# Side-chain replacements in a minibinder against a phage integrase domain

The binder covers a mostly helical surface of its target, a phage integrase central domain-containing protein from Pseudomonadota. The patch combines a tryptophan, leucines, prolines and alanines with several polar and charged residues.

Target sequence: MRLQEQNKPKIPTLEASARLVYESLLPGWKNPKHGKQWITTLEQYAFPTIGAISIDTITPAHIASVLQPIWLTIPETASRVKQRLHAVMA

Starting minibinder, 89 residues: MSKKQKIKSKKLMKYIKEAADWLEYLTEHAYTKEDIKAIMSFTASVINHFQNVSLPEAKKNGDKELAEHIKKNVAKLKKLLAELEKKAQ

Predicted starting complex, target first:
Amino acid sequence: MRLQEQNKPKIPTLEASARLVYESLLPGWKNPKHGKQWITTLEQYAFPTIGAISIDTITPAHIASVLQPIWLTIPETASRVKQRLHAVMA
Amino acid sequence: MSKKQKIKSKKLMKYIKEAADWLEYLTEHAYTKEDIKAIMSFTASVINHFQNVSLPEAKKNGDKELAEHIKKNVAKLKKLLAELEKKAQ
Repeated sequence: MRLQEQNKPKIPTLEASARLVYESLLPGWKNPKHGKQWITTLEQYAFPTIGAISIDTITPAHIASVLQPIWLTIPETASRVKQRLHAVMA
Repeated sequence: MSKKQKIKSKKLMKYIKEAADWLEYLTEHAYTKEDIKAIMSFTASVINHFQNVSLPEAKKNGDKELAEHIKKNVAKLKKLLAELEKKAQ
């Protein structure tokens, strides 16, 4: 069965947006290990909670739900997650 | 303090300030009751940790600069919590 081509894509989820940003950043990374960690950190700490939410509907409560569990225990990772979420949602 | 302890202290000061600055940012963007409730919970847990874990440890270590840094940021966070309480109705 053939699906009809969509005229206009729906607003992407956080995960879809993050993967697009990640792909745009790939050419600039000289160390592929660092490049991979950019997306895998989000896969581990952000996508399970808010990855499926449409990017335009993400709220401070959604951001808090991601950061609160890790901010006090792994603050360097939490800082990176915050910075990357900001980059995706800019 | 040893060189290792000074490095750890500076990292802690960075993360403490970053937490306070980020909570201030979230407070400024809190619109719904759900946002306010989530940010209140987050802010309260950070205050509790800084006052009851981080500050006593800094005092035990004789790290006066870190202790004053923690006190300053706890005062800021308490002000944010009061602002959130007013928004919560």

At the start, binder helix 1 places Y15 against target P75 and E76, E18 against target S79, and A19 and W22 against target W71. Helix 2 runs from target P60 and A61, where binder D35 sits, to target L72, which meets binder H49.

All structures and changes in binding described here are computed, and none has been checked by measurement. Each round applies one or more replacements to the parent, the best design so far, and is judged against it.

1. What does I39→V do in helix 2? Result: The modelled interface improves, and this variant becomes the parent. Isoleucine rests against target P60, whereas valine, one carbon smaller, only grazes it. The reduced contact does not by itself explain the gain.

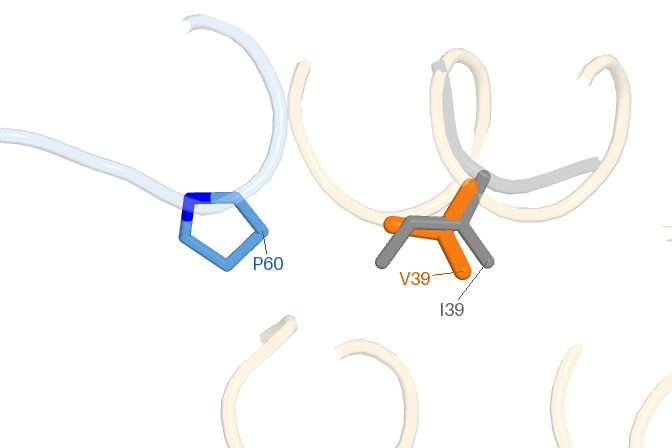
I39→V beside target P60, with the old side chain gray, the new one orange and target residues blue, as in all close-ups. Dashes in these pictures mark polar contacts in a single prediction; the text follows the consensus of the predictions, so the two can differ.

2. How does F42→V fare in helix 2? Result: It ranks far lower and is discarded. The phenylalanine ring lies across target A64, L67, Q68 and W71, but with valine no reliable complex is predicted. A short, branched side chain probably cannot cover this broad, largely nonpolar patch.

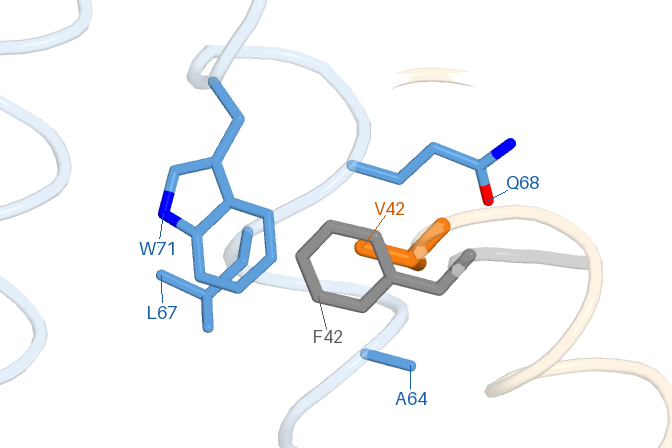
F42→V with target A64, L67, Q68 and W71.

3. What follows from F50→Y in helix 2? Result: It is predicted to stabilize the complex greatly and is carried forward. Phenylalanine has no lasting contact with the target, while tyrosine hydrogen-bonds to target W71 and leans on L72. Binder E34 also gains contact with target A61. The added hydroxyl may help seat the ring at this end of the interface.

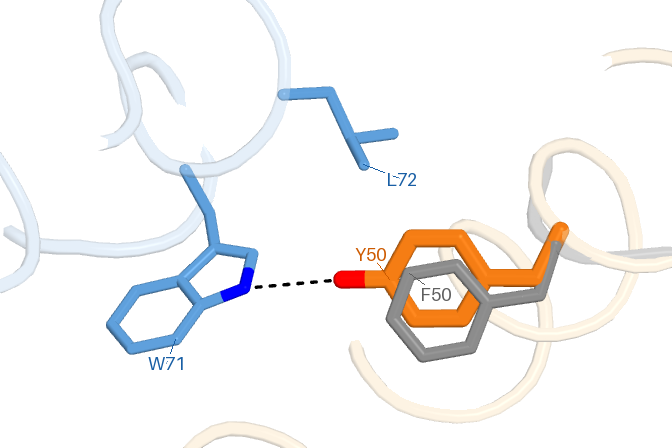
F50→Y with target W71 and L72.

4. What is the effect of D35→V + F42→Q + S45→M, all in helix 2? Result: The variant ranks far lower, so the parent stays. In the parent, D35 hydrogen-bonds to target T59 and the A61 backbone, F42 covers the nonpolar patch, and S45 skims target Q68 and L72. The variant cannot be placed confidently on the target. Valine's side chain cannot hydrogen-bond and glutamine is a polar substitute for a ring, but neither possible cause is isolated.

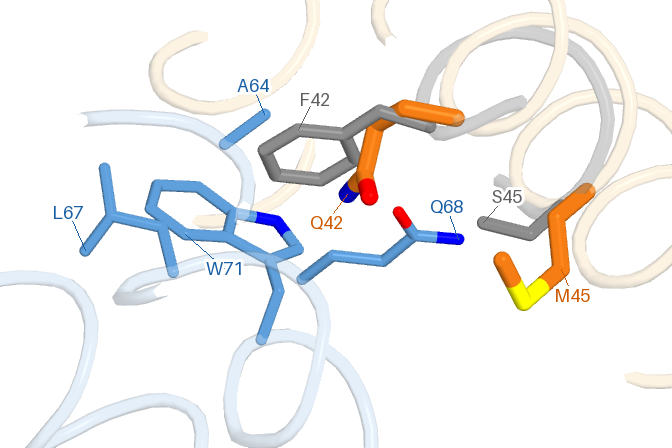
F42→Q and S45→M laid onto the parent's pose, with target A64, L67, Q68 and W71.

5. How does E18→D + A19→K + E34→D compare with the parent? Result: It is expected to reduce affinity sharply and is dropped. The parent's E18 and A19 both touch target W71, E18 hydrogen-bonds to target S79, and E34 meets target A61. No dependable binding arrangement emerges for the variant. The shorter acids may fall short of their partners, and lysine may fit poorly beside the tryptophan.

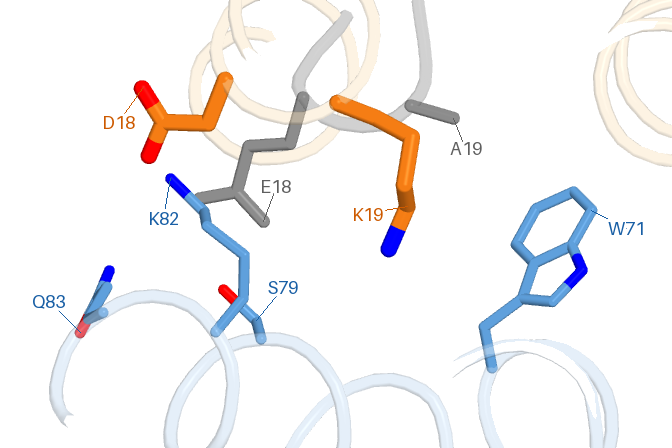
E18→D and A19→K with target W71, S79, K82 and Q83.

6. What happens with A19→L in helix 1? Result: The modelled interface deteriorates greatly, and the parent is kept. Leucine touches target W71 just as alanine does, but contacts vanish elsewhere: binder K11 loses its salt bridge to target E76, E34 its contact with target A61, and S41 its hydrogen bond to target Q68. In this parent, extra bulk a turn away from binder W22 may shift how the helices sit.

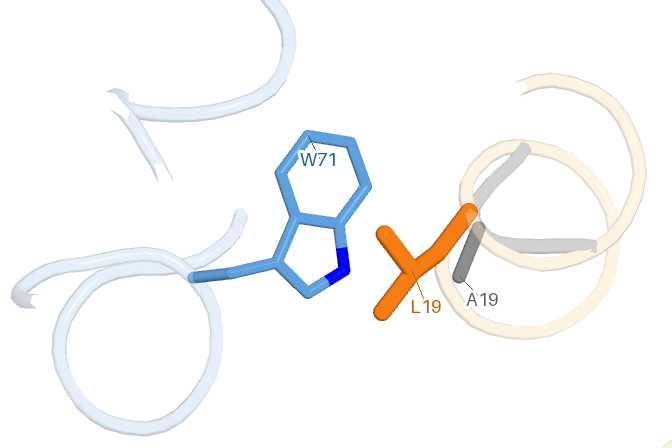
A19→L beside target W71.

7. Where does Y15→Q + W22→D + D35→S rank? Result: It ranks lower and is not retained. Y15 lies against target P75, E76 and S79, while glutamine only brushes the first two. Aspartate at 22 forms a salt bridge with target K82 but gives up tryptophan's packing against target I63 and L67. Serine at 35 keeps the contacts with target P60 and A61 but loses the bond to T59. Binder Y50 also disengages, and E18 leaves target W71. The combined losses apparently outweigh the new charge pair.

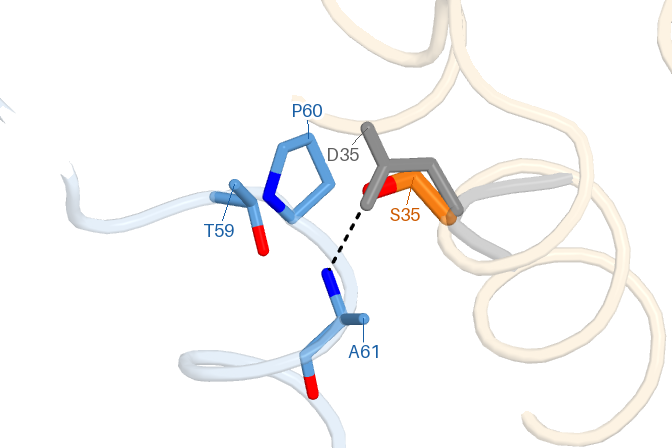
D35→S with target T59, P60 and A61.

8. What does K14→Y do in helix 1? Result: Predicted affinity is about the same, and the parent stands. Lysine scarcely reaches target S79, whereas tyrosine hydrogen-bonds to target Q83. Binder E18 gains packing against target S79 and a salt bridge to K82, while binder K11 loses its bridge to target E76. These shifts may offset one another.

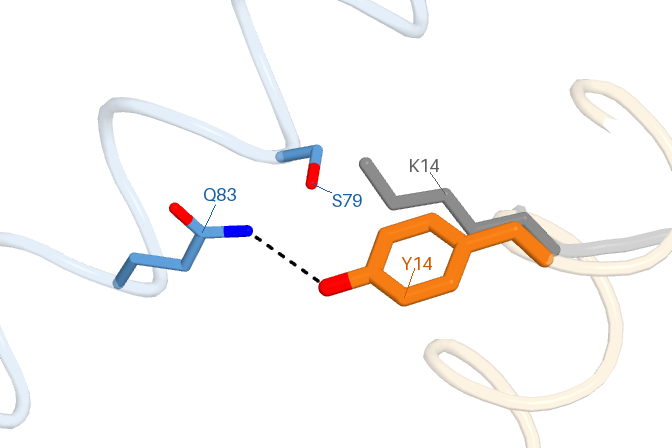
K14→Y with target S79 and Q83.

9. How does the complex respond to V46→A in helix 2? Result: The replacement is predicted to destabilize it and is set aside. Valine sits against target L72, but alanine makes no persistent contact, and the salt bridge from binder K11 to target E76 also goes. Removing two methyl groups probably leaves the target leucine less well covered.

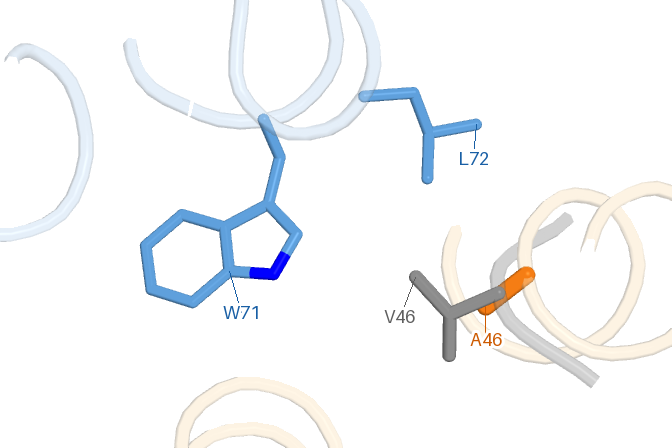
V46→A with target W71 and L72.

10. What comes of E18→K in helix 1? Result: A large reduction in affinity is expected, so glutamate stays. Lysine preserves both the packing against target W71 and the hydrogen bond to S79, although binder K11 loses its bridge to target E76. That bridge also disappears in round 8 without a net penalty, so a likelier cause is the positive charge brought near target K82.

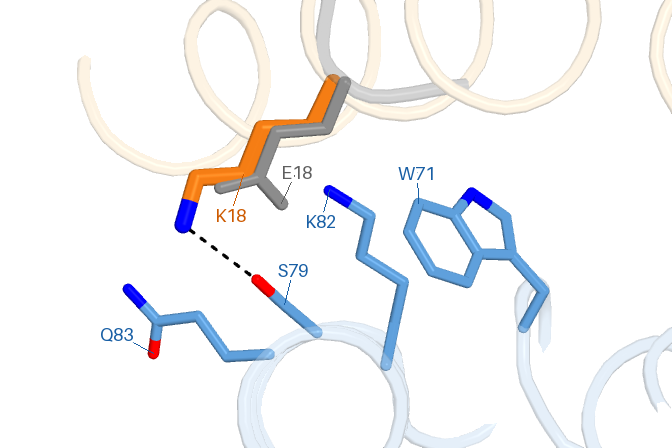
E18→K with target W71, S79, K82 and Q83.

11. How does K14→Y + A19→L + W22→L fare in helix 1? Result: The modelled interface improves, and all three replacements enter the parent. Y14 lightly touches target S79 and Q83, and L19 keeps alanine's contact with target W71. L22 meets target W71 and K82, where tryptophan meets I63, L67 and K82. Binder E18 gains packing against target S79 and a salt bridge to K82, while binder K11, E34 and F42 lose their respective interactions with target E76, A61 and W71. Since A19→L alone ranks far lower and K14→Y alone is neutral, the smaller residue at 22 plausibly makes room for L19, though W22→L is not tested alone.

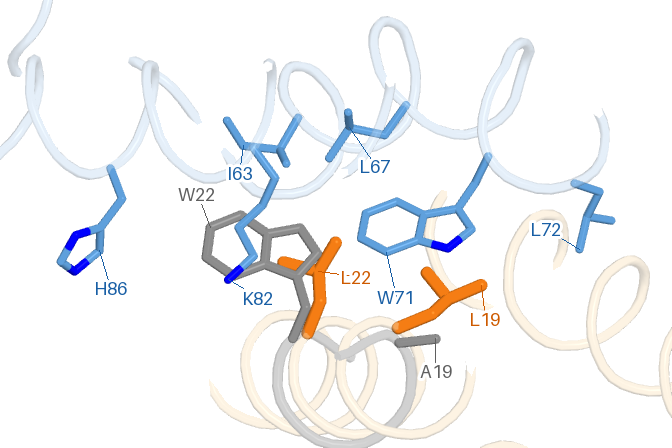
W22→L and A19→L with target I63, L67, W71, L72, K82 and H86.

12. What is the effect of L22→K + D35→K + F42→L? Result: The combination is predicted to destabilize the complex severely and is rejected. In the parent, L22 contacts target W71 and K82, D35 engages target T59, P60 and A61, and F42 covers target A64, L67 and Q68. The variant has no trustworthy bound model. A positive charge near target K82, the loss of aspartate's hydrogen bonds and the missing ring could each contribute.

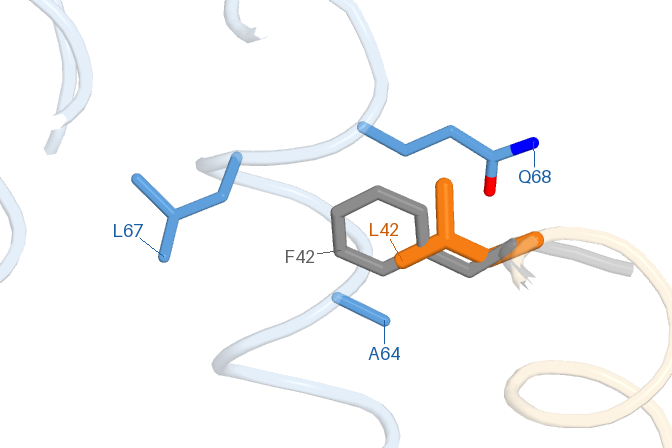
F42→L laid onto the parent's pose, with target A64, L67 and Q68.

13. Where does S41→D, in helix 2, rank? Result: It is roughly level with the parent, which is kept. Serine hydrogen-bonds to target Q68, while aspartate makes only glancing contact with it. That bond appears to contribute little, perhaps because water can take its place.

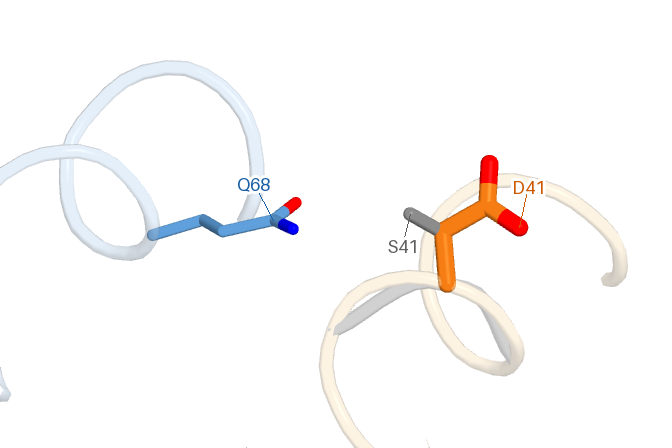
S41→D beside target Q68.

14. What happens with A88→L in helix 3? Result: The modelled interface is essentially unchanged, and alanine remains. Neither side chain keeps contact with the target, which probably explains why extra bulk near the binder's C terminus matters so little.

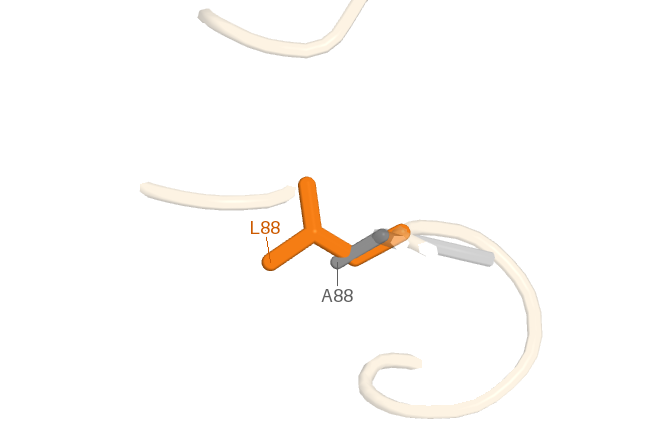
A88→L, with no target residue close enough to draw.

15. How does E18→R + L19→Y + E34→D compare with the parent? Result: It ranks far lower and goes no further. Arginine keeps the hydrogen bond to target S79 but replaces glutamate's salt bridge to target K82 with a close pair of positive charges. Y19 still meets target W71 and adds hydrogen bonds to the backbone of P75 and S79, while either acid at 34 hardly reaches target A61. Binder F42, V46 and H49 gain contact with target W71, and Y50 leaves target L72. Charge repulsion would fit round 10, although the other replacements may share the blame.

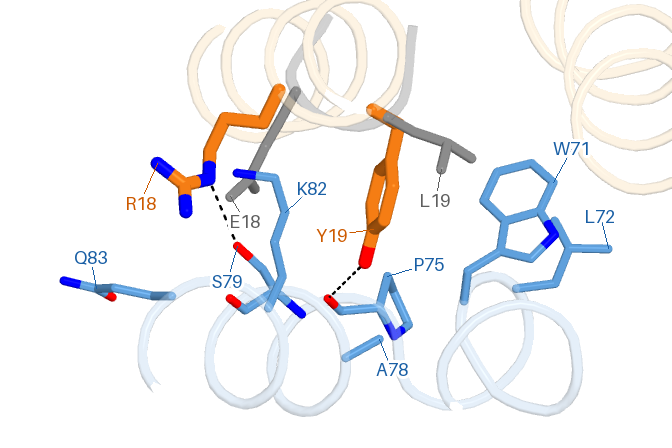
E18→R and L19→Y with target residues including W71, P75, S79 and K82.

16. What does H49→K do in helix 2? Result: Predicted stability holds about steady, so the parent is retained. Both side chains lie against target L72. Lysine adds a hydrogen bond to that residue's backbone, and binder V46 regains contact with it, yet these additions bring no clear benefit.

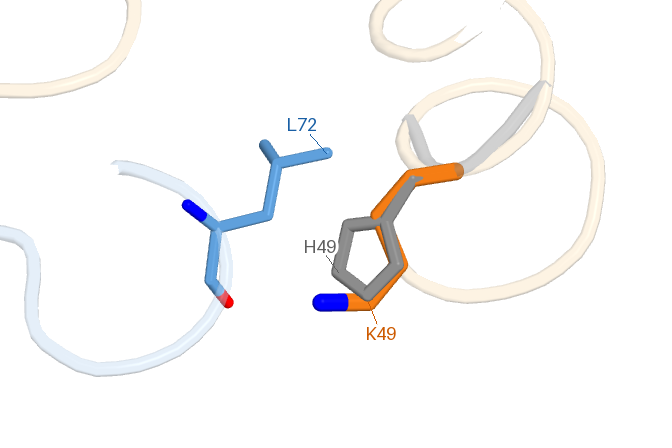
H49→K beside target L72.

17. What follows from V39→L + F42→R + Y50→N in helix 2? Result: The set is expected to reduce affinity greatly and is not adopted. The parent's V39 grazes target P60, F42 covers target A64, L67 and Q68, and Y50 rests on target L72. Modelling finds no convincing placement for the variant. A charge on the nonpolar patch and the loss of both rings are plausible causes that cannot be separated here.

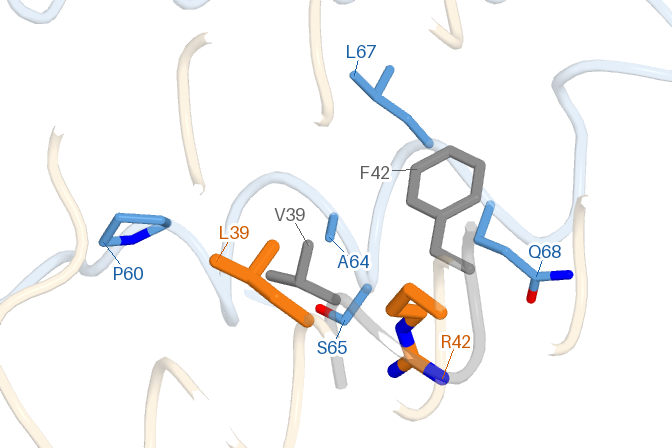
F42→R and V39→L with target P60, A64, S65, L67 and Q68.

18. How does Y14→M fare in helix 1? Result: It ranks about the same, and tyrosine stays. Tyrosine only skims target S79 and Q83, and methionine has no sustained contact, suggesting that this position carries little of the interface.

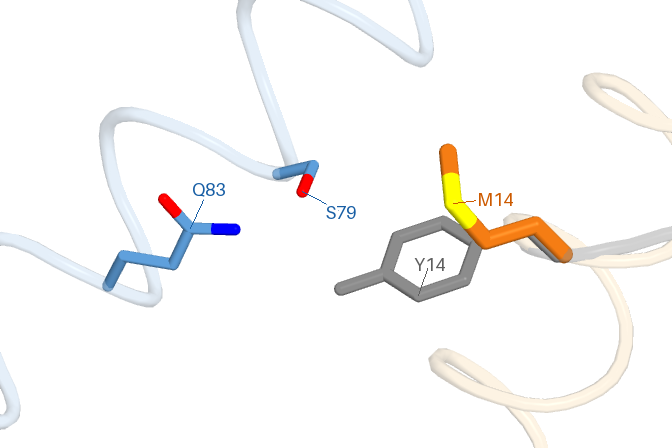
Y14→M with target S79 and Q83.

The best design overall is the variant from round 11. It carries K14→Y + A19→L + W22→L + I39→V + F50→Y and ranks far higher than the start, with a confidently predicted interface.

Final sequence: MSKKQKIKSKKLMYYIKELADLLEYLTEHAYTKEDIKAVMSFTASVINHYQNVSLPEAKKNGDKELAEHIKKNVAKLKKLLAELEKKAQ

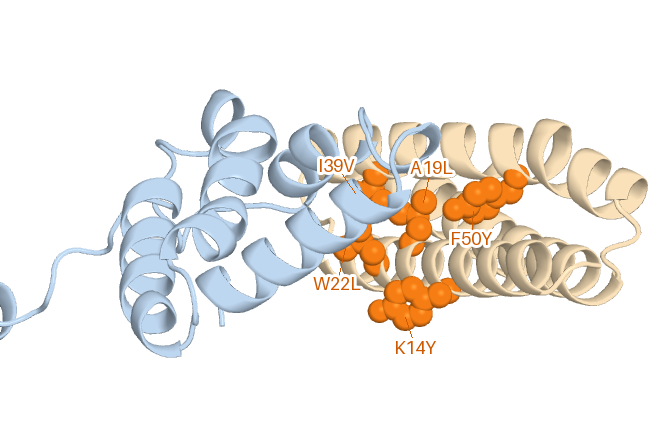
The whole final complex, with the target pale blue, the binder pale orange and side chains that differ from the start shown as orange spheres.

Against this target, the predictions favor nonpolar coverage from target A64 to L72, flanked by matched polar groups. On binder helix 2, that means phenylalanine at 42 over target A64, L67 and Q68, tyrosine at 50 beside target L72, and valine at 39 and 46. On helix 1, it means glutamate at 18 for target S79 and K82, and leucines at 19 and 22 together against target W71. The best design also keeps Y15 over target P75 and D35 hydrogen-bonded to target T59 and A61, though neither is varied alone. Binder positions 14, 41, 49 and 88 tolerate the single replacements tried. The predictions disfavor a positive charge at 18, leucine at 19 while tryptophan occupies 22, alanine at 46, and every tested variant that lacks the ring at 42.